Biochemist: The target is the ABL domain-containing protein from Planctomycetota. Target sequence: MTSEFATAPCTPSRESESANIRGVRCDLLEDYVCFEYILLGDLSDLLEEPFDEETRKWMIAVLDALLDTLPQEQELKEKDGGYLSDVLETQPNWWAHVDQLRAEHDDLFMTLKVLRFDIENNDTESRAATEARLRLQDWMLSLQAHHRHETRLIQSALIFEVGGGD
The binder is a minibinder, and the first reference, meaning the best design so far, is this one. Starting sequence: RHRIRRMARAIKFFSKLKERYEEMIEEDEDGDDVIEQAENLLEILEALMETLEELLEEMEEEEEEQ

Structure prediction before any mutation:
């Protein structure tokens, strides 16, 4: 459990005229994040099982759901009431850090597309499918590292306010 | 058989999540752009569940024929 998900549904200091709409967006983003965690759990379990046609079909369904989920989740983070939008409102001079997070997301998304293609288009016992599954394990670690990078940037921007050292 | 129970459990969880978004969409008549994002999640859930339900049926039929 990486963080206290119940303690930061959104930006608690963002009590504005449209607080109800931002509350709905925060709830939706949390549901996307929860769905992503469930999908990653399923993927992790599938990567530990013998790779037969049933496992391949289930894995492809999970990968397709991830490929559809991640861009929508990213968009919610960037829209008004999202975590990345809040970082730039609080620390406008941190645009390069936010750009780095976007680049990480885009690279992870493109890598996942390639791996999904390799899983679909190779026999389950082939070397290409075996290599794609190993790369999927590395991809999952990279995605987790990306999410931790996001969390650290968001906390730094909102907690310190002015490039604090703490 | 163990796989079948795991897949059925996953489908049940996704069905509950799908019901939540169907309710959200019905209750929000404001026409906000957030409804589009909720509809997208619903579409993702529907596609995933359709695929998993089809796979589950195939696995159950194969087990019965043995």
């Amino acid at each position: 459990m990486t963080s206290e998900f119940a303690t930061a549904p959104c930006t608690p200091s963002r009590e504005s005229e449209s607080a109800n709409i931002r509350g709905v967006r925060c709830d939706l983003l949390e549901d996307y994040v929860c769905f992503e965690y469930i999908l990653l759990g399923d993927l992790s379990d599938l990567l530990e099982e013998p790779f037969d046609e049933e496992t391949r079909k289930w894995m492809i369904a999970v990968l397709d759901a991830l490929l559809d989920t991640l861009p929508q989740e990213q968009e919610l983070k960037e829209k008004d009431g999202g975590y990345l939008s809040d970082v730039l409102e609080t620390q406008p001079n941190w645009w390069a850090h936010v750009d780095q997070l976007r680049a990480e997301h885009d690279d992870l998304f493109m890598t996942l597309k390639v791996l999904r293609f390799d899983i679909e288009n190779n026999d389950t016992e082939s070397r290409a499918a075996t290599e794609a599954r190993l790369r999927l394990q590395d991809w999952m670690l990279s995605l987790q590292a990306h999410h931790r990078h996001e969390t650290r940037l968001i906390q730094s921007a909102l907690i310190f306010e002015v490039g604090g050292g703490d | 058989r163990h796989r079948i129970r795991r897949m059925a459990r996953a489908i049940k969880f996704f069905s509950k999540l799908k019901e939540r978004y169907e309710e959200m969409i019905e209750e929000d008549e404001d026409g906000d752009d957030v409804i589009e994002q909720a509809e997208n999640l619903l579409e993702i859930l529907e596609a995933l569940m359709e695929t998993l339900e089809e796979l589950l049926e195939e696995m159950e039929e194969e087990e019965e024929e043995q």
Every structure here is modelled, and every verdict on binding is a prediction resting on how that modelled interface rates, not a measurement. The first step is I44Y, in the binder's second helix. How does it do?

Structural biologist: It is a poorer predicted binder, so the reference stays. Ile44 packs on the target's Phe35, Ala65 and Asp68. Tyr44 keeps Asp68 but trades Phe35 and Ala65 for Thr69 and Gln72, and the binder's Asn40 stops packing on Gln72. Tyrosine is probably too large and too polar for the greasy spot that isoleucine fills.

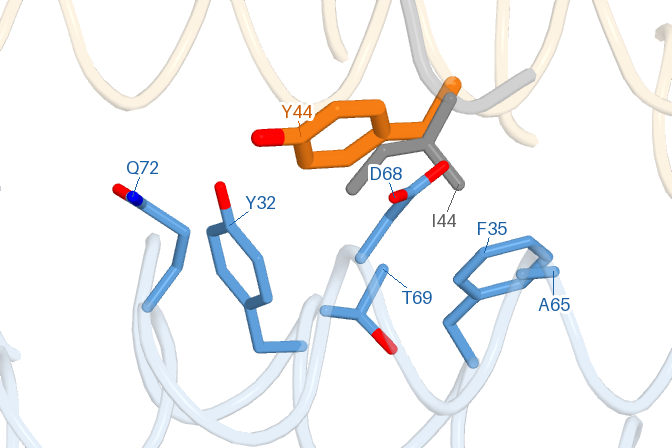
I44Y, with the old side chain in gray, the new one in orange and target residues including Phe35, Ala65, Asp68 and Thr69 in blue. The close-ups each come from a single predicted structure, whose polar contacts are dashed; only those that persist from model to model count as bonds in the text.

Biochemist: Now L41H, one turn earlier in the same helix. What changes?

Structural biologist: Computed binding goes down, and the reference is unchanged. Both side chains pack on the target's Tyr32 and Phe35, but the hydrogen bond from the binder's backbone at position 41 to Tyr32 is gone. A more polar ring against Phe35 may add to the cost.

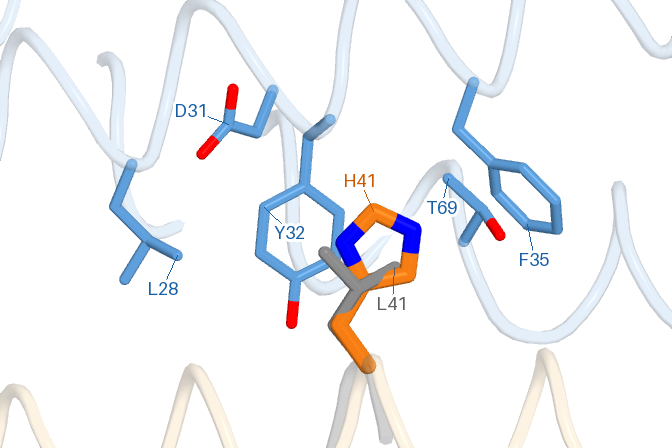
L41H beside target residues Leu28, Asp31, Tyr32, Phe35 and Thr69.

Biochemist: The following step makes four replacements together: R6H/F13V/F14N in the first helix and L41Q in the second. What is expected?

Structural biologist: The group is expected to hurt badly, and it is not kept. Arg6 has salt bridges with the target's Asp45 and Glu49; His6 keeps only a hydrogen bond to Asp45, plus packing on Asp45 and Trp58. Val13 still packs on Ile38, whereas Asn14 nearly loses the Phe35 and Ile38 contacts of Phe14. Gln41 hydrogen-bonds to Tyr32 and packs there and on Phe35, but the backbone hydrogen bond is lost. Weaker charge pairing and less greasy surface probably both matter, though the shares can't be separated.

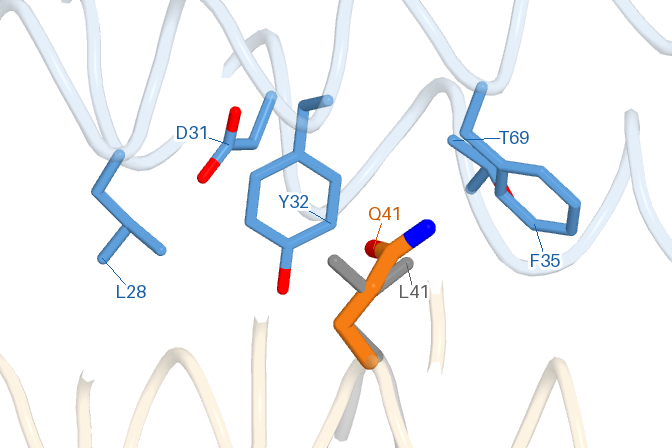
L41Q beside target residues Leu28, Asp31, Tyr32, Phe35 and Thr69.

Biochemist: D32R reverses a charge in the loop between the helices. Does it matter?

Structural biologist: Predicted affinity is about the same, so the reference stands. Neither Asp32 nor Arg32 holds a lasting contact with the target, which probably explains the indifference.

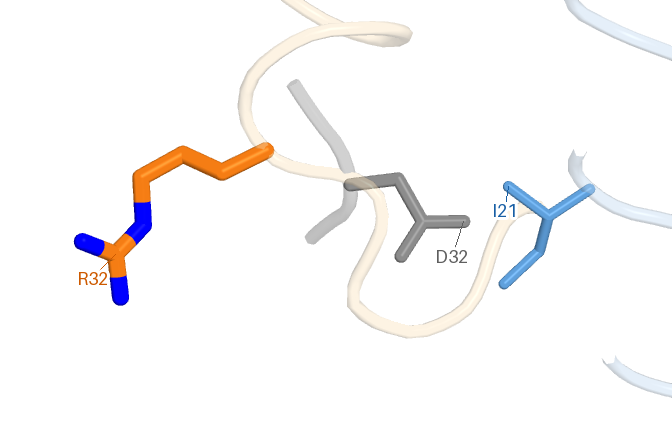
D32R in the loop, near target residue Ile21.

Biochemist: Next come R20E in helix one and D33F/L55I/M59N in helix two, all at once. What do they do?

Structural biologist: The modelled interaction gets weaker, and none of the four is carried forward. Arg20 has a salt bridge with the target's Asp31, while Glu20 touches nothing. Asp33 pairs with Arg25 and Lys79; Phe33 packs on Leu76 and Lys79 instead. Ile55 keeps Lys57 and Trp58 and adds Glu54, and Asn59 swaps packing on Glu54 for a hydrogen bond to it. The lost charge pairs are the likeliest cause, but the step doesn't isolate them.

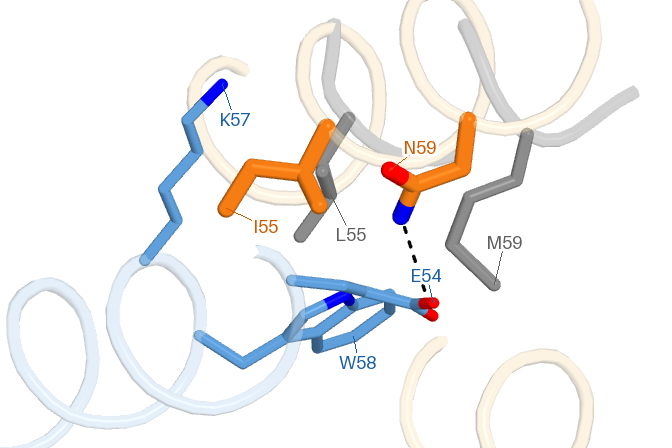
L55I and M59N beside target residues Glu54, Lys57 and Trp58.

Biochemist: Another group of four: Y21H, D33E, A38N and L48Y. Where does that land?

Structural biologist: Level with the reference, by prediction, so it is not adopted. His21 loses Tyr21's contacts with the target's Leu28 and Asp31. Glu33 keeps the salt bridge with Lys79 but sits near the like-charged Glu75. Asn38 packs on Leu28. Tyr48 spreads from Phe35, Ala61 and Ala65 to Leu39 and Val62 as well, and hydrogen-bonds to Asp42. Gains at 48 may be offsetting losses at 21, but that is only an inference.

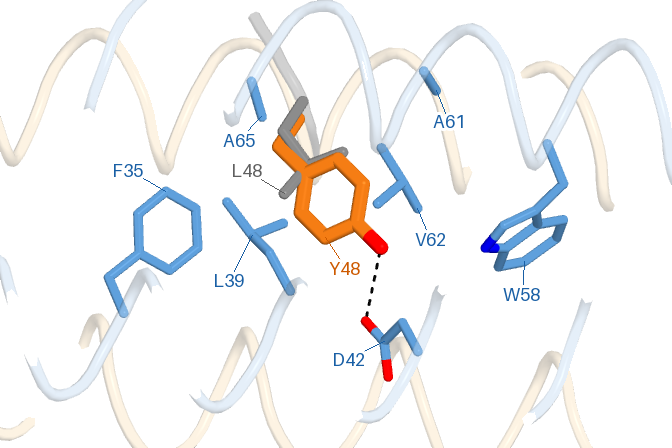
L48Y beside target residues Phe35, Leu39, Asp42, Trp58, Ala61, Val62 and Ala65.

Biochemist: Back to position 44, this time with I44V. Does the smaller side chain cope?

Structural biologist: There is no real change in computed binding, and the reference keeps Ile44. Val44 still packs on the target's Phe35 and Ala65, exchanging Asp68 for Thr69. Nearby, Asn40 swaps its Gln72 contacts for hydrogen bonds to Tyr32 and the backbone of Asp68. Valine is only slightly smaller and just as greasy, which fits the result.

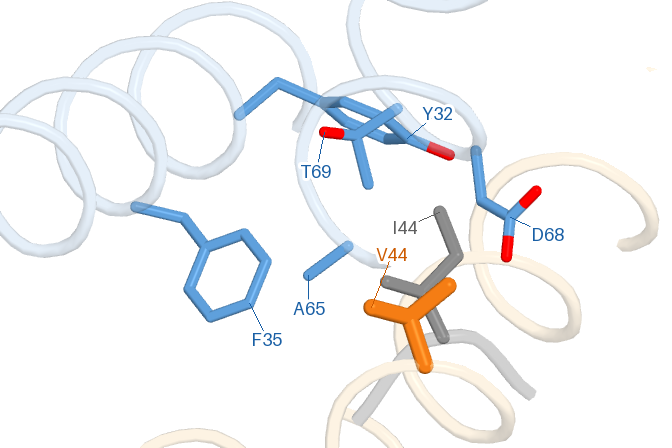
I44V beside target residues Tyr32, Phe35, Ala65, Asp68 and Thr69.

Biochemist: What about R20L/D32E/A38D/L45H?

Structural biologist: It is a far poorer predicted binder, and the reference stays. The model gives no trustworthy placement for this variant, so its new contacts can't be read. In the reference, Arg20 pairs with the target's Asp31 and Leu45 packs on Phe35; leucine can't form that salt bridge, and histidine is more polar than leucine. Either could contribute.

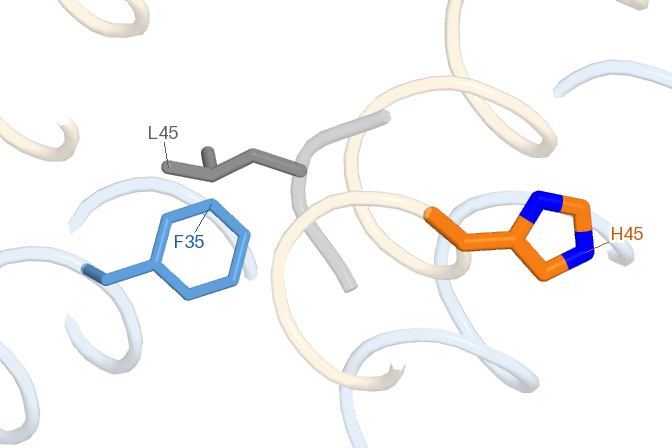
L45H laid onto the earlier design's pose, near target residue Phe35.

Biochemist: And R3H/R20L/L41V/E62M?

Structural biologist: Predicted affinity is much lower, so nothing is kept. Again the placement is unreliable. At stake are Arg3's salt bridges with the target's Glu49, Asp52 and Glu54, Arg20's with Asp31, and Leu41's packing on Tyr32 and Phe35. Glu62 merely sits near the like-charged Glu54. Losing positive charge against an acidic patch is a plausible reason, not a proven one.

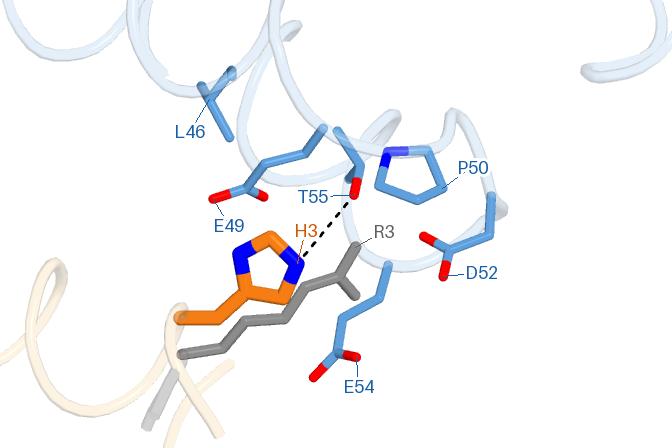
R3H beside target residues Leu46, Glu49, Pro50, Asp52, Glu54 and Thr55.

Biochemist: E58N is a single replacement late in helix two. How much does that charge count?

Structural biologist: Very little, it seems: computed binding is about level, and the reference is retained. Glu58 has a salt bridge with the target's Lys57, and Asn58 has no lasting contact. That pair is probably worth little here.

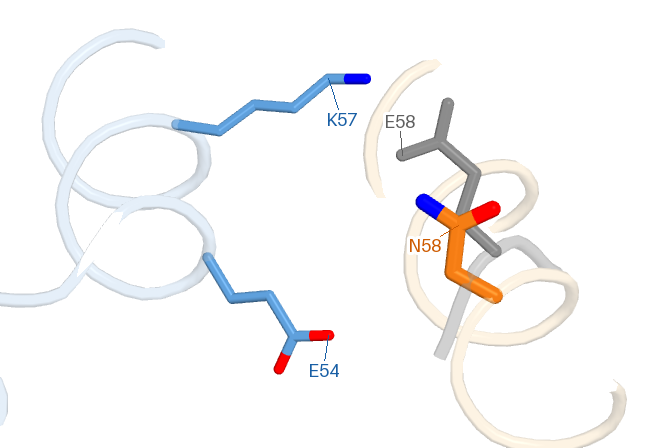
E58N beside target residues Glu54 and Lys57.

Biochemist: L48F puts an aromatic ring at position 48, with nothing else altered. What is the verdict?

Structural biologist: This is a far better predicted binder, and it becomes the new reference. Leu48 packs on the target's Phe35, Ala61 and Ala65; Phe48 keeps those and adds Leu39 and Val62. Elsewhere, Arg6 and Arg9 gain salt bridges with Asp42, while Met7 and Phe14 lose their packing. The larger, wholly greasy ring probably suits this pocket better.

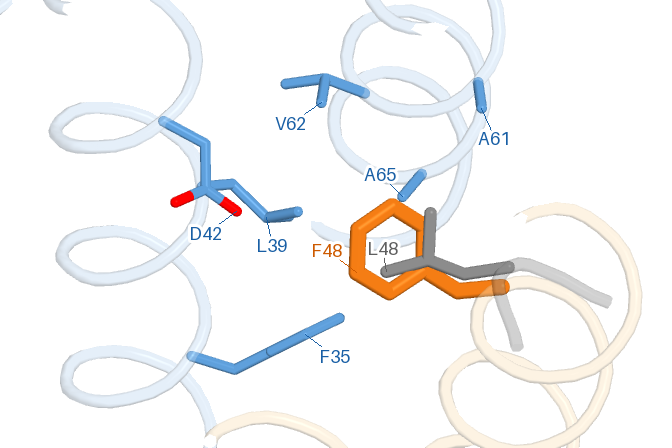
L48F beside target residues Phe35, Leu39, Asp42, Ala61, Val62 and Ala65.

Biochemist: With Phe48 in place, the next step is Y21R in helix one. What happens?

Structural biologist: The modelled interaction gets much weaker, and Tyr21 stays. Tyr21 packs on the target's Leu28 and Asp31 and hydrogen-bonds to Asp31 and the backbone of Leu28. Arg21 makes no lasting contact, despite the acidic neighbour. Gln37 also loses its hydrogen bonds to Gln72, and Arg6 its salt bridge with Asp45. Losing the aromatic ring is the likely root.

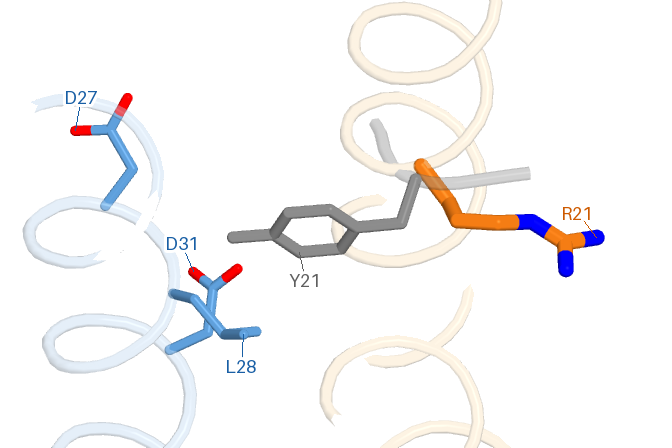
Y21R beside target residues Asp27, Leu28 and Asp31.

Biochemist: Then F13W/Y21W/A38I/F48H, four replacements across both helices?

Structural biologist: Predicted affinity is lower, so the reference holds. Phe13 packs on the target's Asp31, Cys34, Phe35 and Ile38; Trp13 touches none of them. Trp21 keeps Leu28 and Asp31 and adds Val24 and Asp27, and Ile38 still packs on Leu28. His48 touches the same five residues as Phe48 and hydrogen-bonds to the backbone of Ala61. Arg6 loses its salt bridges with Asp42 and Asp45. The lost contacts at 13 and a more polar ring at 48 are both suspects.

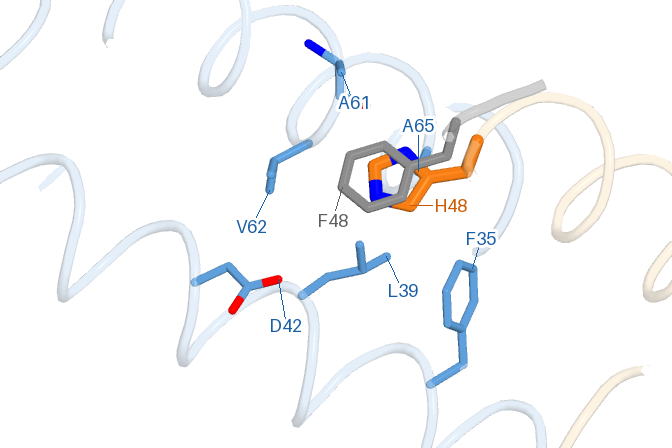
F48H beside target residues Phe35, Leu39, Asp42, Ala61, Val62 and Ala65.

Biochemist: How about R3L/I44V/L52F/E58R?

Structural biologist: Together they are expected to hurt badly, and they are dropped. Arg3 has salt bridges with the target's Glu49 and Glu54, a hydrogen bond to Thr55 and packing on Trp58; Leu3 has none of these. Val44 packs on more residues than Ile44 does, and Phe52 stays on Trp58. Arg58 puts a positive charge beside Lys57, where Glu58 makes a salt bridge. The charge changes at 3 and 58 probably weigh most, though nothing here separates them.

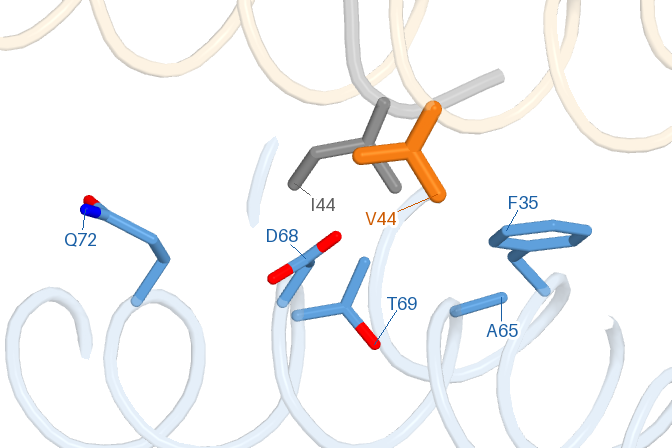
I44V beside target residues Phe35, Ala65, Asp68, Thr69 and Gln72.

Biochemist: And Y21H/L52F/L56I/E58K?

Structural biologist: Computed binding falls sharply, and the reference stays. His21 loses every contact Tyr21 has with the target's Leu28 and Asp31. Phe52 keeps Trp58 and adds Val62, and Ile56 still packs on Trp58. Lys58 faces the like-charged Lys57. Lost contact at 21 and repulsion at 58 are plausible causes, but not separable ones.

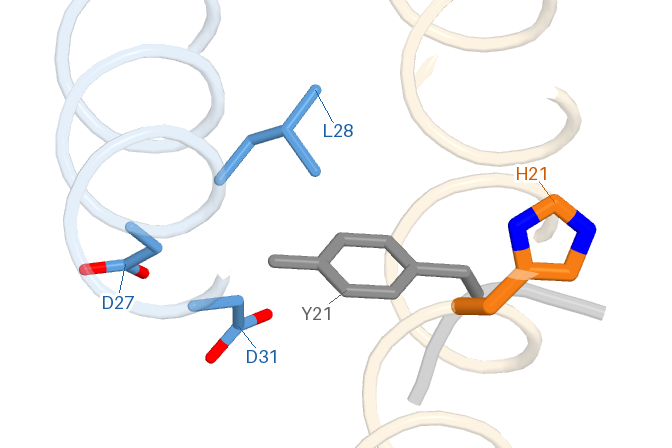
Y21H beside target residues Asp27, Leu28 and Asp31.

Biochemist: Now R3Y/R6Q/M7L/M24V, all in helix one. What does this group do?

Structural biologist: It is a better predicted binder, and all four replacements enter the reference. Tyr3 gives up Arg3's salt bridges but packs on the target's Glu54 and Trp58 and hydrogen-bonds to Thr55, including its backbone. Gln6 trades salt bridges with Asp42, Asp45 and Glu49 for hydrogen bonds to Trp58 and the backbone of Asp42. Leu7 only grazes Trp58, and Val24 still packs on Val24 of the target. Side chains that both pack and hydrogen-bond may replace charge well here, but no single change earns the credit.

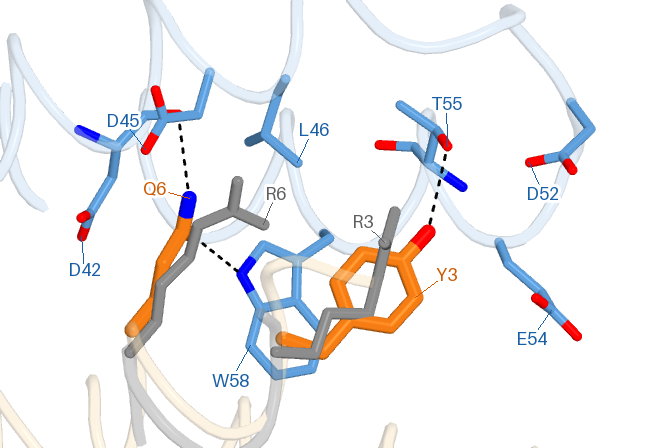
R3Y and R6Q beside target residues Asp42, Asp45, Leu46, Asp52, Glu54, Thr55 and Trp58.

Biochemist: So which design stands at the end?

Structural biologist: That last one, which also carries Phe48 and is a far better predicted binder than the start. Final sequence: RHYIRQLARAIKFFSKLKERYEEVIEEDEDGDDVIEQAENLLEILEAFMETLEELLEEMEEEEEEQ

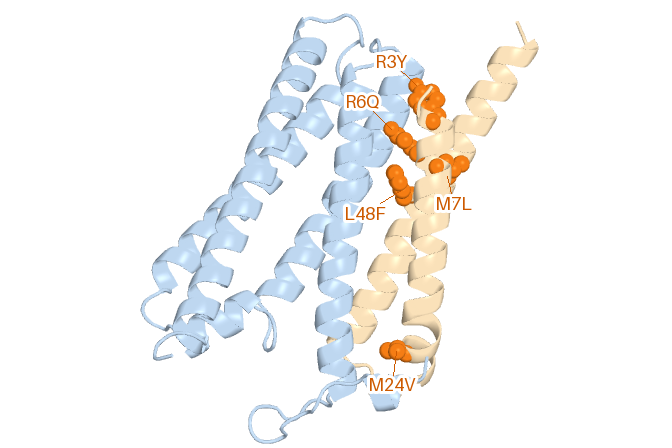
The whole final complex, with the target in pale blue, the binder in pale orange and the side chains that differ from the start as orange spheres.

Biochemist: What does this target want from a binder?

Structural biologist: The predictions favor a greasy core from helix two. Position 48 wants a large aromatic, and phenylalanine has the clearest support, against the target's Phe35, Leu39, Ala61, Val62 and Ala65. Position 44 takes isoleucine or valine, but not tyrosine. Position 41 favors leucine; histidine hurts alone, and glutamine and valine appear only in groups that fail.

On helix one, tyrosine at 21 is favored beside Leu28 and Asp31. Arginine there is strongly disfavored, while histidine gives mixed results in groups. Phe13 looks worth keeping, and so does Arg20 facing Asp31, though each was changed only in company. At 3 and 6, tyrosine and glutamine do well together, so full positive charge isn't essential there.

At 58, losing the negative charge costs little, but a positive one beside Lys57 appears only in groups that do much worse, so it is best avoided. Loop position 32 tolerates arginine and offers little to gain.